Designing an antibody Fv against a Bacillota cytoplasmic protein

The target, a cytoplasmic protein from Bacillota (possibly one domain of it): MLAKFKDLREQKKAYKECVKRSKALPNDYREVYNIASRYMLNFSTNDSSVINLFPEMLDMFEMGAAEGRDVLEIVGNDVMAFCDGLLEDVSAQTWTGKMRAKMNESIHKKLGR

The starting heavy chain (HC) and light chain (LC), each numbered sequentially: VH: QVQLQQSGAELVRPGASVTLSCKASGYAFTLQSIHWVKQTPVHGLEWIGTIFPRSGDAAYNQKFKGKAILTAGKSSSTAYMELRSLTSEDSAVYYCTGRFGPNYYWGQGTLVTVSA VL: DVVMTQTPLSLPVSLGDQASISCRSSQSLLLSNGLNNLHWYLQKPGQSPNLLIYKASNRISGVPDRFSGSGSGTDFTLKISRVEAEDLGVYFCSQDLGGMMTFGGGTKLEIK

Predicted structure:
Amino acid sequence: MLAKFKDLREQKKAYKECVKRSKALPNDYREVYNIASRYMLNFSTNDSSVINLFPEMLDMFEMGAAEGRDVLEIVGNDVMAFCDGLLEDVSAQTWTGKMRAKMNESIHKKLGR
Amino acid sequence: QVQLQQSGAELVRPGASVTLSCKASGYAFTLQSIHWVKQTPVHGLEWIGTIFPRSGDAAYNQKFKGKAILTAGKSSSTAYMELRSLTSEDSAVYYCTGRFGPNYYWGQGTLVTVSA
Amino acid sequence: DVVMTQTPLSLPVSLGDQASISCRSSQSLLLSNGLNNLHWYLQKPGQSPNLLIYKASNRISGVPDRFSGSGSGTDFTLKISRVEAEDLGVYFCSQDLGGMMTFGGGTKLEIK
């Protein structure tokens, strides 16, 4: 409980820093980041697991921009597939994702299909 | 560009342990999971487990639980797999693979040969 | 565990032929977003697997348009409209629901 409150305050600070960092990106990187982060937030369900990916996305974007790379070289031409991959990885780690997989396996085993 | 560079071939005796490494470059290491896959002629491709570098958590195929231990070094951008109590059945090519965008990038594979 | 079953195990062809490979899963791979968590790989001799098709029907950049994927739920097909020598090797389907990967047994595409 206490760690949750401390984490929330740190998460708000980290989120505000992400907004500041995104505004410093070159235009094409910033537009892709804004679209990607907005899309991904649609799948956030009152926890910070999705928002906690944003600093690492920014690390990657800042590195790619500093190397002069095109943003689509960094995320691929299918930007939504990049986002979906991150969301699937978060889901695989979460209690809900692990629980759903085990429940489905148990049902199929019991039903023989 | 995204790369997964695996450690070199291993020739080991039964009963020993070996640690394989998989160094990632060209993306943020903690952003995506790293999977380990075993390949043999008899069983084909078998998923061993997944390391999630951000949390350090690992998920395992039940068949390999106790055989394989997956870890990650964030500062070195390297995933590790320890194979314990080696037998001839552990002789295989071992791959690491990681997701980046829609793609799965694969290491070049590490041949492990367990021989008396 | 999700079991992946490929047919055929061996597919002899002449260059220029159409090839068709089937993959069946023991559980539905259809996600809530309408995509199918099914992928196709080609492994050429002496190489690592290379992804060709992701989410059942989407070609990876650089994969020729003679490769197409189709299917939904539990039944999936990879088609090669005109086989070329560079297409020879072993094809695998895979799924990674819940972060747990499983692979089909492979289909060896080879010359008659």

All structures and changes in binding here are predicted, not measured.

1. HC Q32M+N103Y presumably makes the binder superior to the starting design. HC M32 gives up the glutamine's packing on target L86, and HC Y103 only grazes target G76. The benefit may be indirect, since HC Y27 now packs on target M60 and I74, although HC R54 loses its salt bridge to target E56. This candidate becomes the running best.

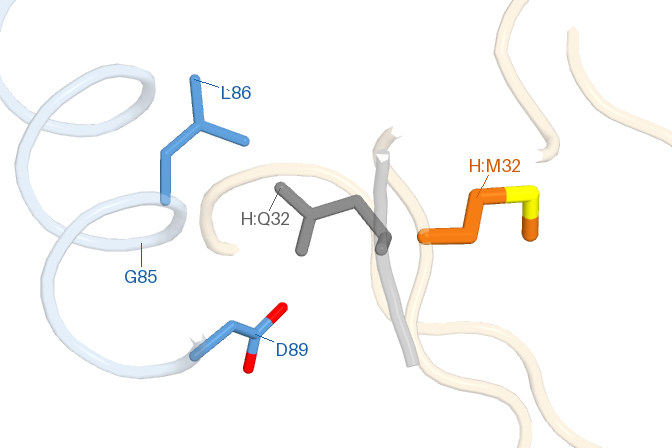
HC Q32M near target G85, L86 and D89, with the old side chain gray, the new one orange and target residues blue. In every panel, a dashed line is a polar contact in that particular model; the description keeps to bonds found in a majority of the models.

2. If HC F100I+LC G99Y is introduced, binding is predicted to weaken greatly. HC F100 spans target M60 and F82, whereas the shorter, branched isoleucine reaches only F82. LC Y99 packs on target A92, but HC S33 loses its hydrogen bond to target D89. Either mutation could be responsible.

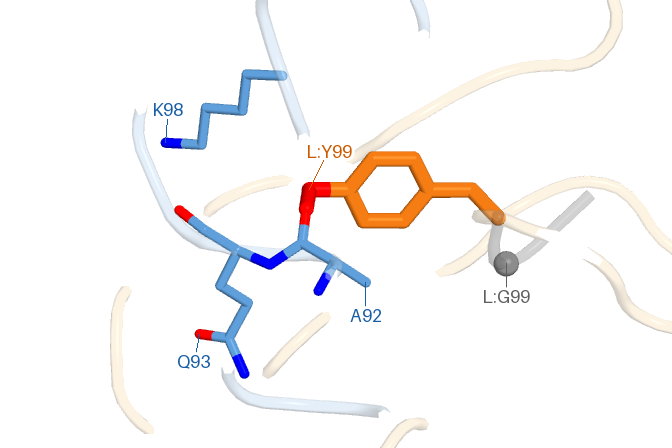
LC G99Y beside target A92, Q93 and K98.

3. What HC F52W+F100Y with LC K55S+G99L does to predicted binding is reduce it sharply. No reliable complex emerges, so we know only the old contacts. HC F52 lay against target D89 and Q93, where tryptophan may be too large, and serine cannot replace the salt bridge from LC K55 to target E88.

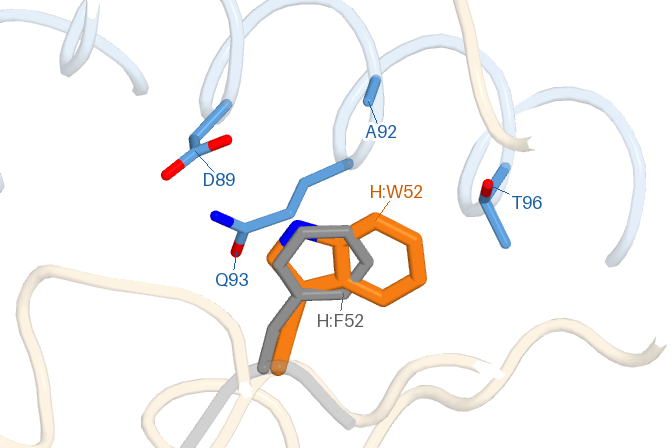
HC F52W, overlaid on the earlier pose, with target D89, A92, Q93 and T96.

4. HC A28F with LC D96S+G98D+M100R presumably makes a binder superior to the running best. HC F28 adds hydrophobic packing on target M60, and LC R100 forms a salt bridge with target E105. HC Y27 also gains target G64 and E67. LC S96 makes no steady contact but removes a negative charge that started out near target E88, while LC D98 just brushes target A92. The credit cannot be divided, and all four mutations carry forward.

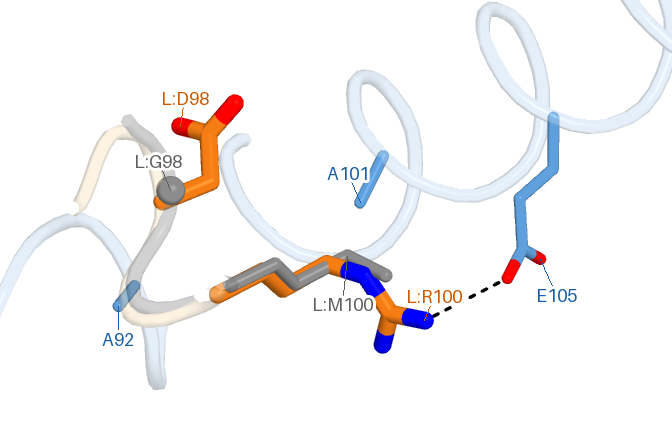
LC G98D+M100R with target A92, A101 and E105.

5. With HC F100L+LC N37S, binding is expected to stay about the same. Leucine keeps target F82 but loses M60, and LC S37 drops a faint contact with target E88. HC F28 picks up target I74, perhaps compensating. Full reach to M60 from HC position 100 thus seems dispensable here, but the running best stays unchanged.

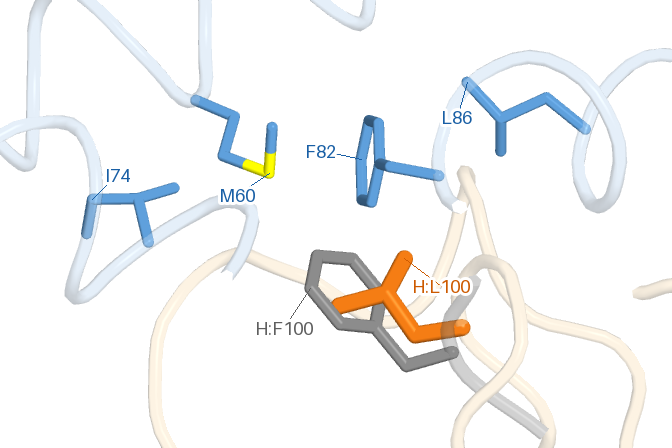
HC F100L among target M60, I74, F82 and L86.

6. The HC L31E+R99F and LC L35I+D98G candidate cuts predicted binding severely, leaving no dependable pose. HC L31 sat against target E56, M57, M60 and L86, a largely hydrophobic pocket with an acidic edge that should suit glutamate poorly. Phenylalanine, meanwhile, cannot reproduce the salt bridges from HC R99 to target E88 and D89.

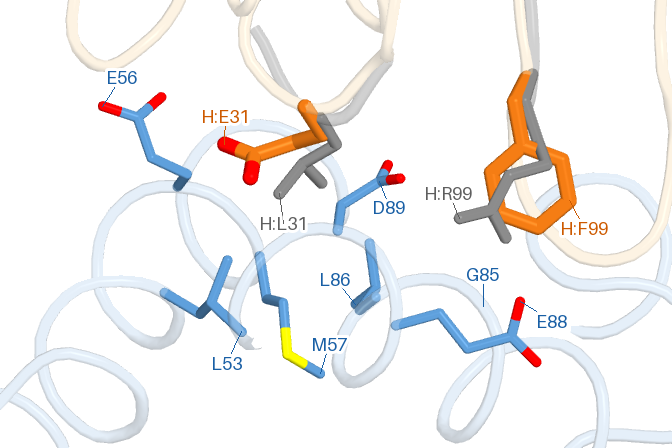
HC L31E+R99F, overlaid on the earlier pose, with target E56, M57, L86, E88 and D89.

7. HC Y27W+F52N presumably leaves the binder far inferior to the running best. HC Y27 lay along target M60, M63, G64 and E67, hydrogen-bonding to E67 and R69. Tryptophan sits instead on target R69, E73 and I74, while HC N52 trades packing on target D89 and Q93 for a hydrogen bond to E56. The pose shifts, and HC F28, T30 and L31 all lose contacts.

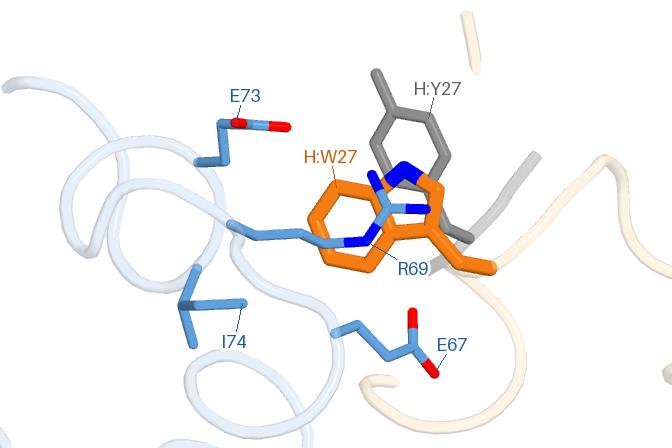
HC Y27W with target E67, R69, E73 and I74.

8. If HC F28Y+F52R+D57Q and LC Q27F are introduced, modelled binding weakens greatly. HC R52 forms salt bridges with target E56 and D89, but the pose moves and HC Y28 leaves target M60 for I74. HC Q57 loses the aspartate's salt bridge to target K98, and LC F27 loses a hydrogen bond to target H108. Attractive new charge pairs apparently do not repay this disruption.

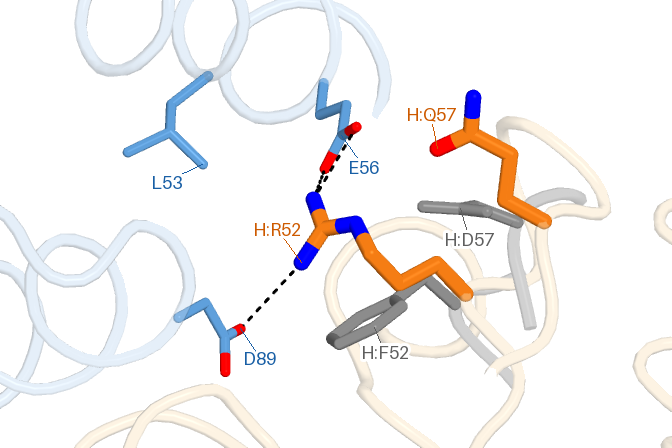
HC F52R+D57Q with target L53, E56 and D89.

9. HC Y27L+R99Q+G101L with LC L35M reduces predicted binding drastically, and no trustworthy pose results. The mutations remove the hydrogen-bonding hydroxyl of HC Y27 and the charge of HC R99. HC G101 lay close to target A81, F82 and G85, where a leucine may not fit.

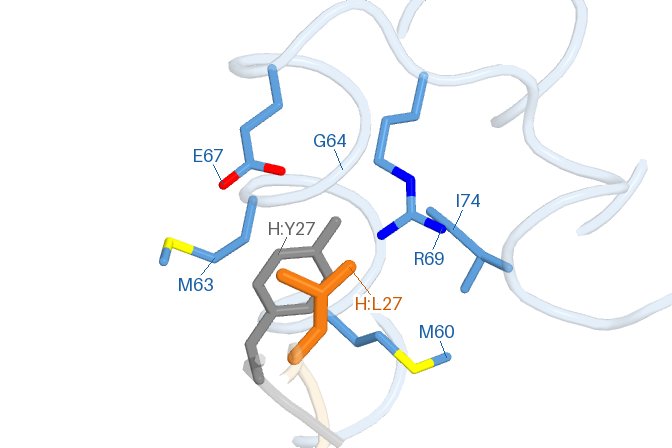
HC Y27L, overlaid on the earlier pose, with target M60, M63, G64, E67 and R69.

10. HC Y104F+LC L35K presumably makes the binder superior to the running best. HC position 104 has no steady target contact before or after, and LC K35 loses the leucine's light touch on target D84. Lysine may suit this acidic neighborhood at a distance, but the contacts do not explain the gain. Both mutations carry forward.

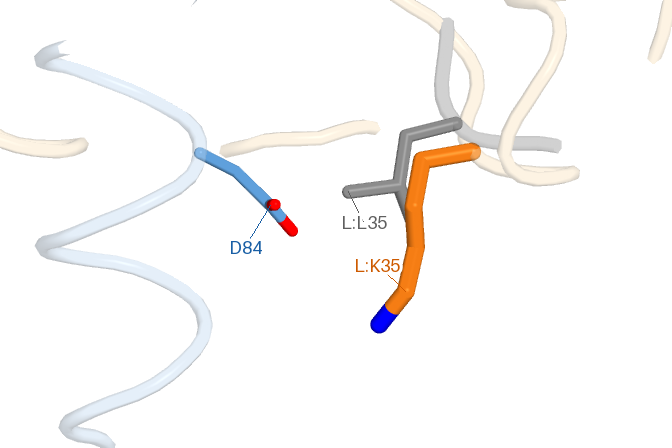
LC L35K near target D84.

11. Introducing HC F28S+S33A+F100H with LC N37S is expected to weaken binding greatly. HC S28 still touches target M60, but HC A33 lacks the hydroxyl that bonded to target D89. HC H100 exchanges packing on target M60 and F82 for a hydrogen bond to the I74 backbone. HC Y27 also loses much of its hold, suggesting that these neighboring aromatic rings support one another.

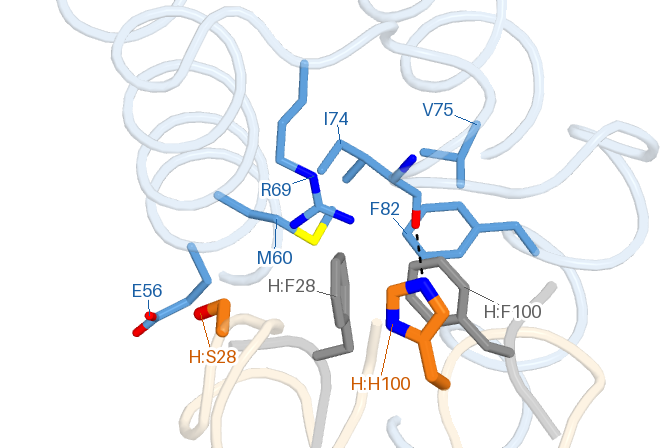
HC F28S+F100H with target M60, I74 and F82.

12. What HC S33R+R54H does to predicted binding is reduce it steeply, with no credible complex. HC S33 hydrogen-bonded to target D89, and HC R54 rested against target E56. Arginine complements aspartate in charge, but it may be too long for a space that serine fills.

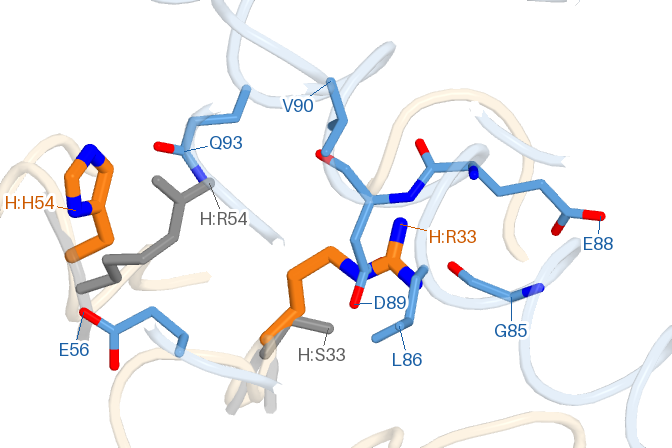
HC S33R+R54H, overlaid on the earlier pose, with target E56, E88 and D89.

13. HC S33R+LC Y54F presumably makes the binder far inferior to the running best, again without a reliable pose. LC Y54 only skimmed target D78 and A81, so losing its hydroxyl looks minor. Suspicion falls on HC S33R, shared with the previous candidate, although it is never tested alone.

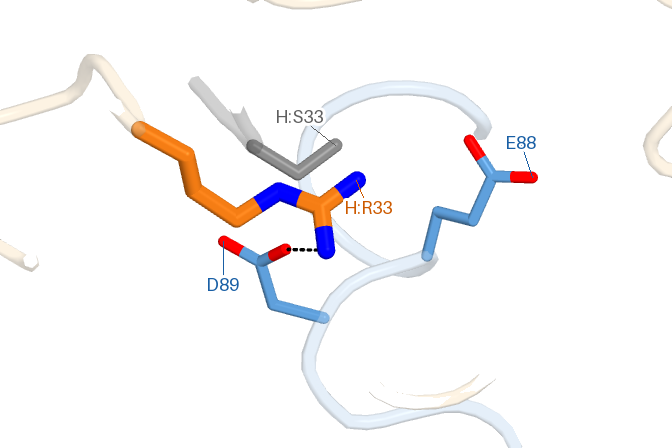
HC S33R near target E88 and D89.

14. If HC S55N+R99Y+F100R+P102G is introduced, computed binding weakens severely and the pose becomes uncertain. Tyrosine removes the charge facing target E88 and D89, while arginine puts one where HC F100 met hydrophobic target M60 and F82. The hydrogen bond from HC S55 to target Q93 and the packing of HC P102 on target A81 are also at risk.

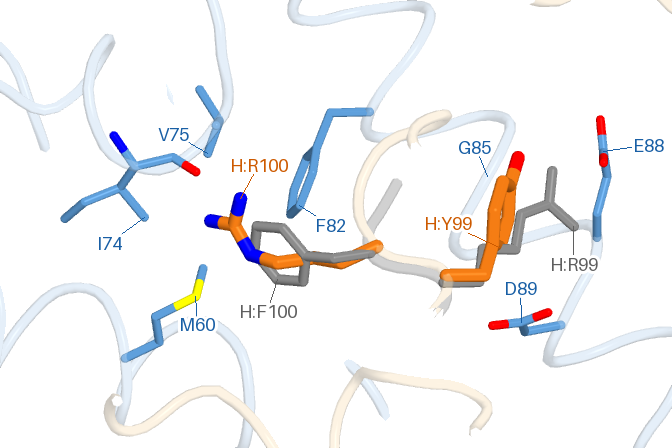
HC R99Y+F100R, overlaid on the earlier pose, with target M60, F82, E88 and D89.

15. The HC Y27M+S55Y candidate reduces predicted binding. Methionine preserves much of the tyrosine's packing, on target M60, M63 and G64, but cannot supply its hydrogen bonds to E67 and R69. HC Y55 packs on target Q93 instead of bonding to it, a role HC D57 takes up. The retained packing may explain why this loss is milder than in the other candidates that replace HC Y27.

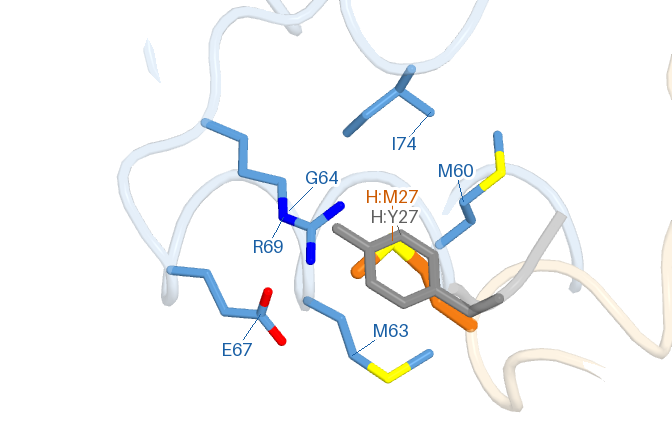
HC Y27M with target M60, M63, G64, E67 and R69.

16. HC Y27S+L31F+F52Y+P102S presumably yields a binder far inferior to the running best. HC S27 still bonds to target E67 but packs only on M63. HC F31 moves away from target M57 and L86 toward D59 and M63, perhaps for lack of room. HC Y52 keeps target Q93 and HC S102 keeps target A81, yet the hydrogen bonds from HC T30, S33 and S55 disappear.

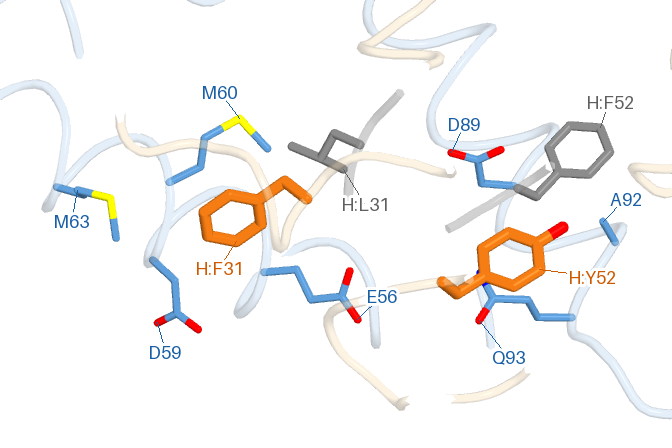
HC L31F+F52Y with target D59, M60, M63 and Q93.

17. With HC F28M and LC N37K+D98S+G99Y, binding is expected to weaken greatly, and no convincing pose forms. HC F28 packed on target M60, while the LC residues only grazed target E88 or A92. These contacts do little to explain so large a loss, though every candidate that enlarges LC G99 fares badly, hinting at limited room.

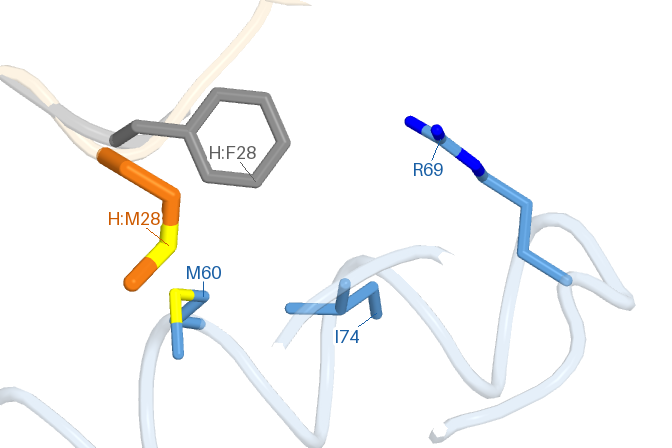
HC F28M, overlaid on the earlier pose, with target M60, R69 and I74.

The overall best is candidate 10, carrying HC A28F+Q32M+N103Y+Y104F and LC L35K+D96S+G98D+M100R. It is predicted to bind far better than the starting design, with a confidently modelled interface.

Its sequence: VH: QVQLQQSGAELVRPGASVTLSCKASGYFFTLMSIHWVKQTPVHGLEWIGTIFPRSGDAAYNQKFKGKAILTAGKSSSTAYMELRSLTSEDSAVYYCTGRFGPYFYWGQGTLVTVSA VL: DVVMTQTPLSLPVSLGDQASISCRSSQSLLLSNGKNNLHWYLQKPGQSPNLLIYKASNRISGVPDRFSGSGSGTDFTLKISRVEAEDLGVYFCSQSLDGRMTFGGGTKLEIK

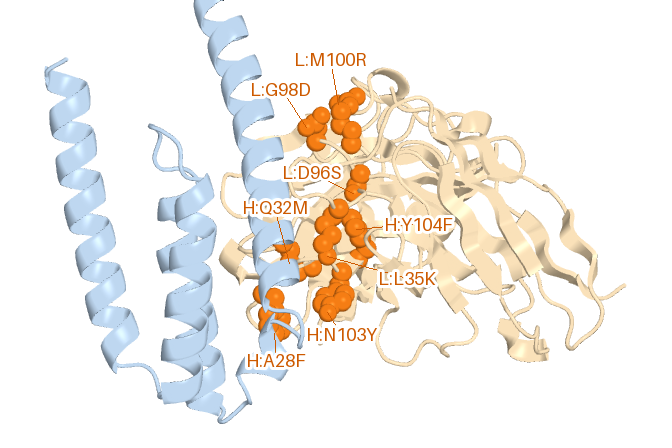
The final complex, with the target pale blue, the binder pale orange and side chains that differ from the start as orange spheres.

What does this target want? Because mutations always come in groups, the preferences are inferences. The predictions favor hydrophobic cover over target M60 and its neighbors: phenylalanine at HC 28, leucine at HC 31, and phenylalanine or possibly leucine at HC 100, against target F82. Tyrosine at HC 27 both packs along the helix and bonds to target E67 and R69.

On the acidic surface, they favor HC R99 facing target E88 and D89, with LC K55 also pairing with E88. Small polar residues supply hydrogen bonds: HC T30 to target E56, HC S33 to D89, HC S55 to Q93 and LC N33 to D84. HC F52 rests on target D89 and Q93, HC P102 on A81, and HC D57 pairs with target R100. The salt bridge from LC R100 to target E105 is absent from the final model, so it deserves less weight.

The predictions disfavor replacing HC Y27, F52 or R99, putting charged or polar groups at HC 31 or 100, and adding bulk at HC 33, HC 101 or LC 99. Every predicted gain comes from mutating positions with little or no direct contact while keeping the central side chains.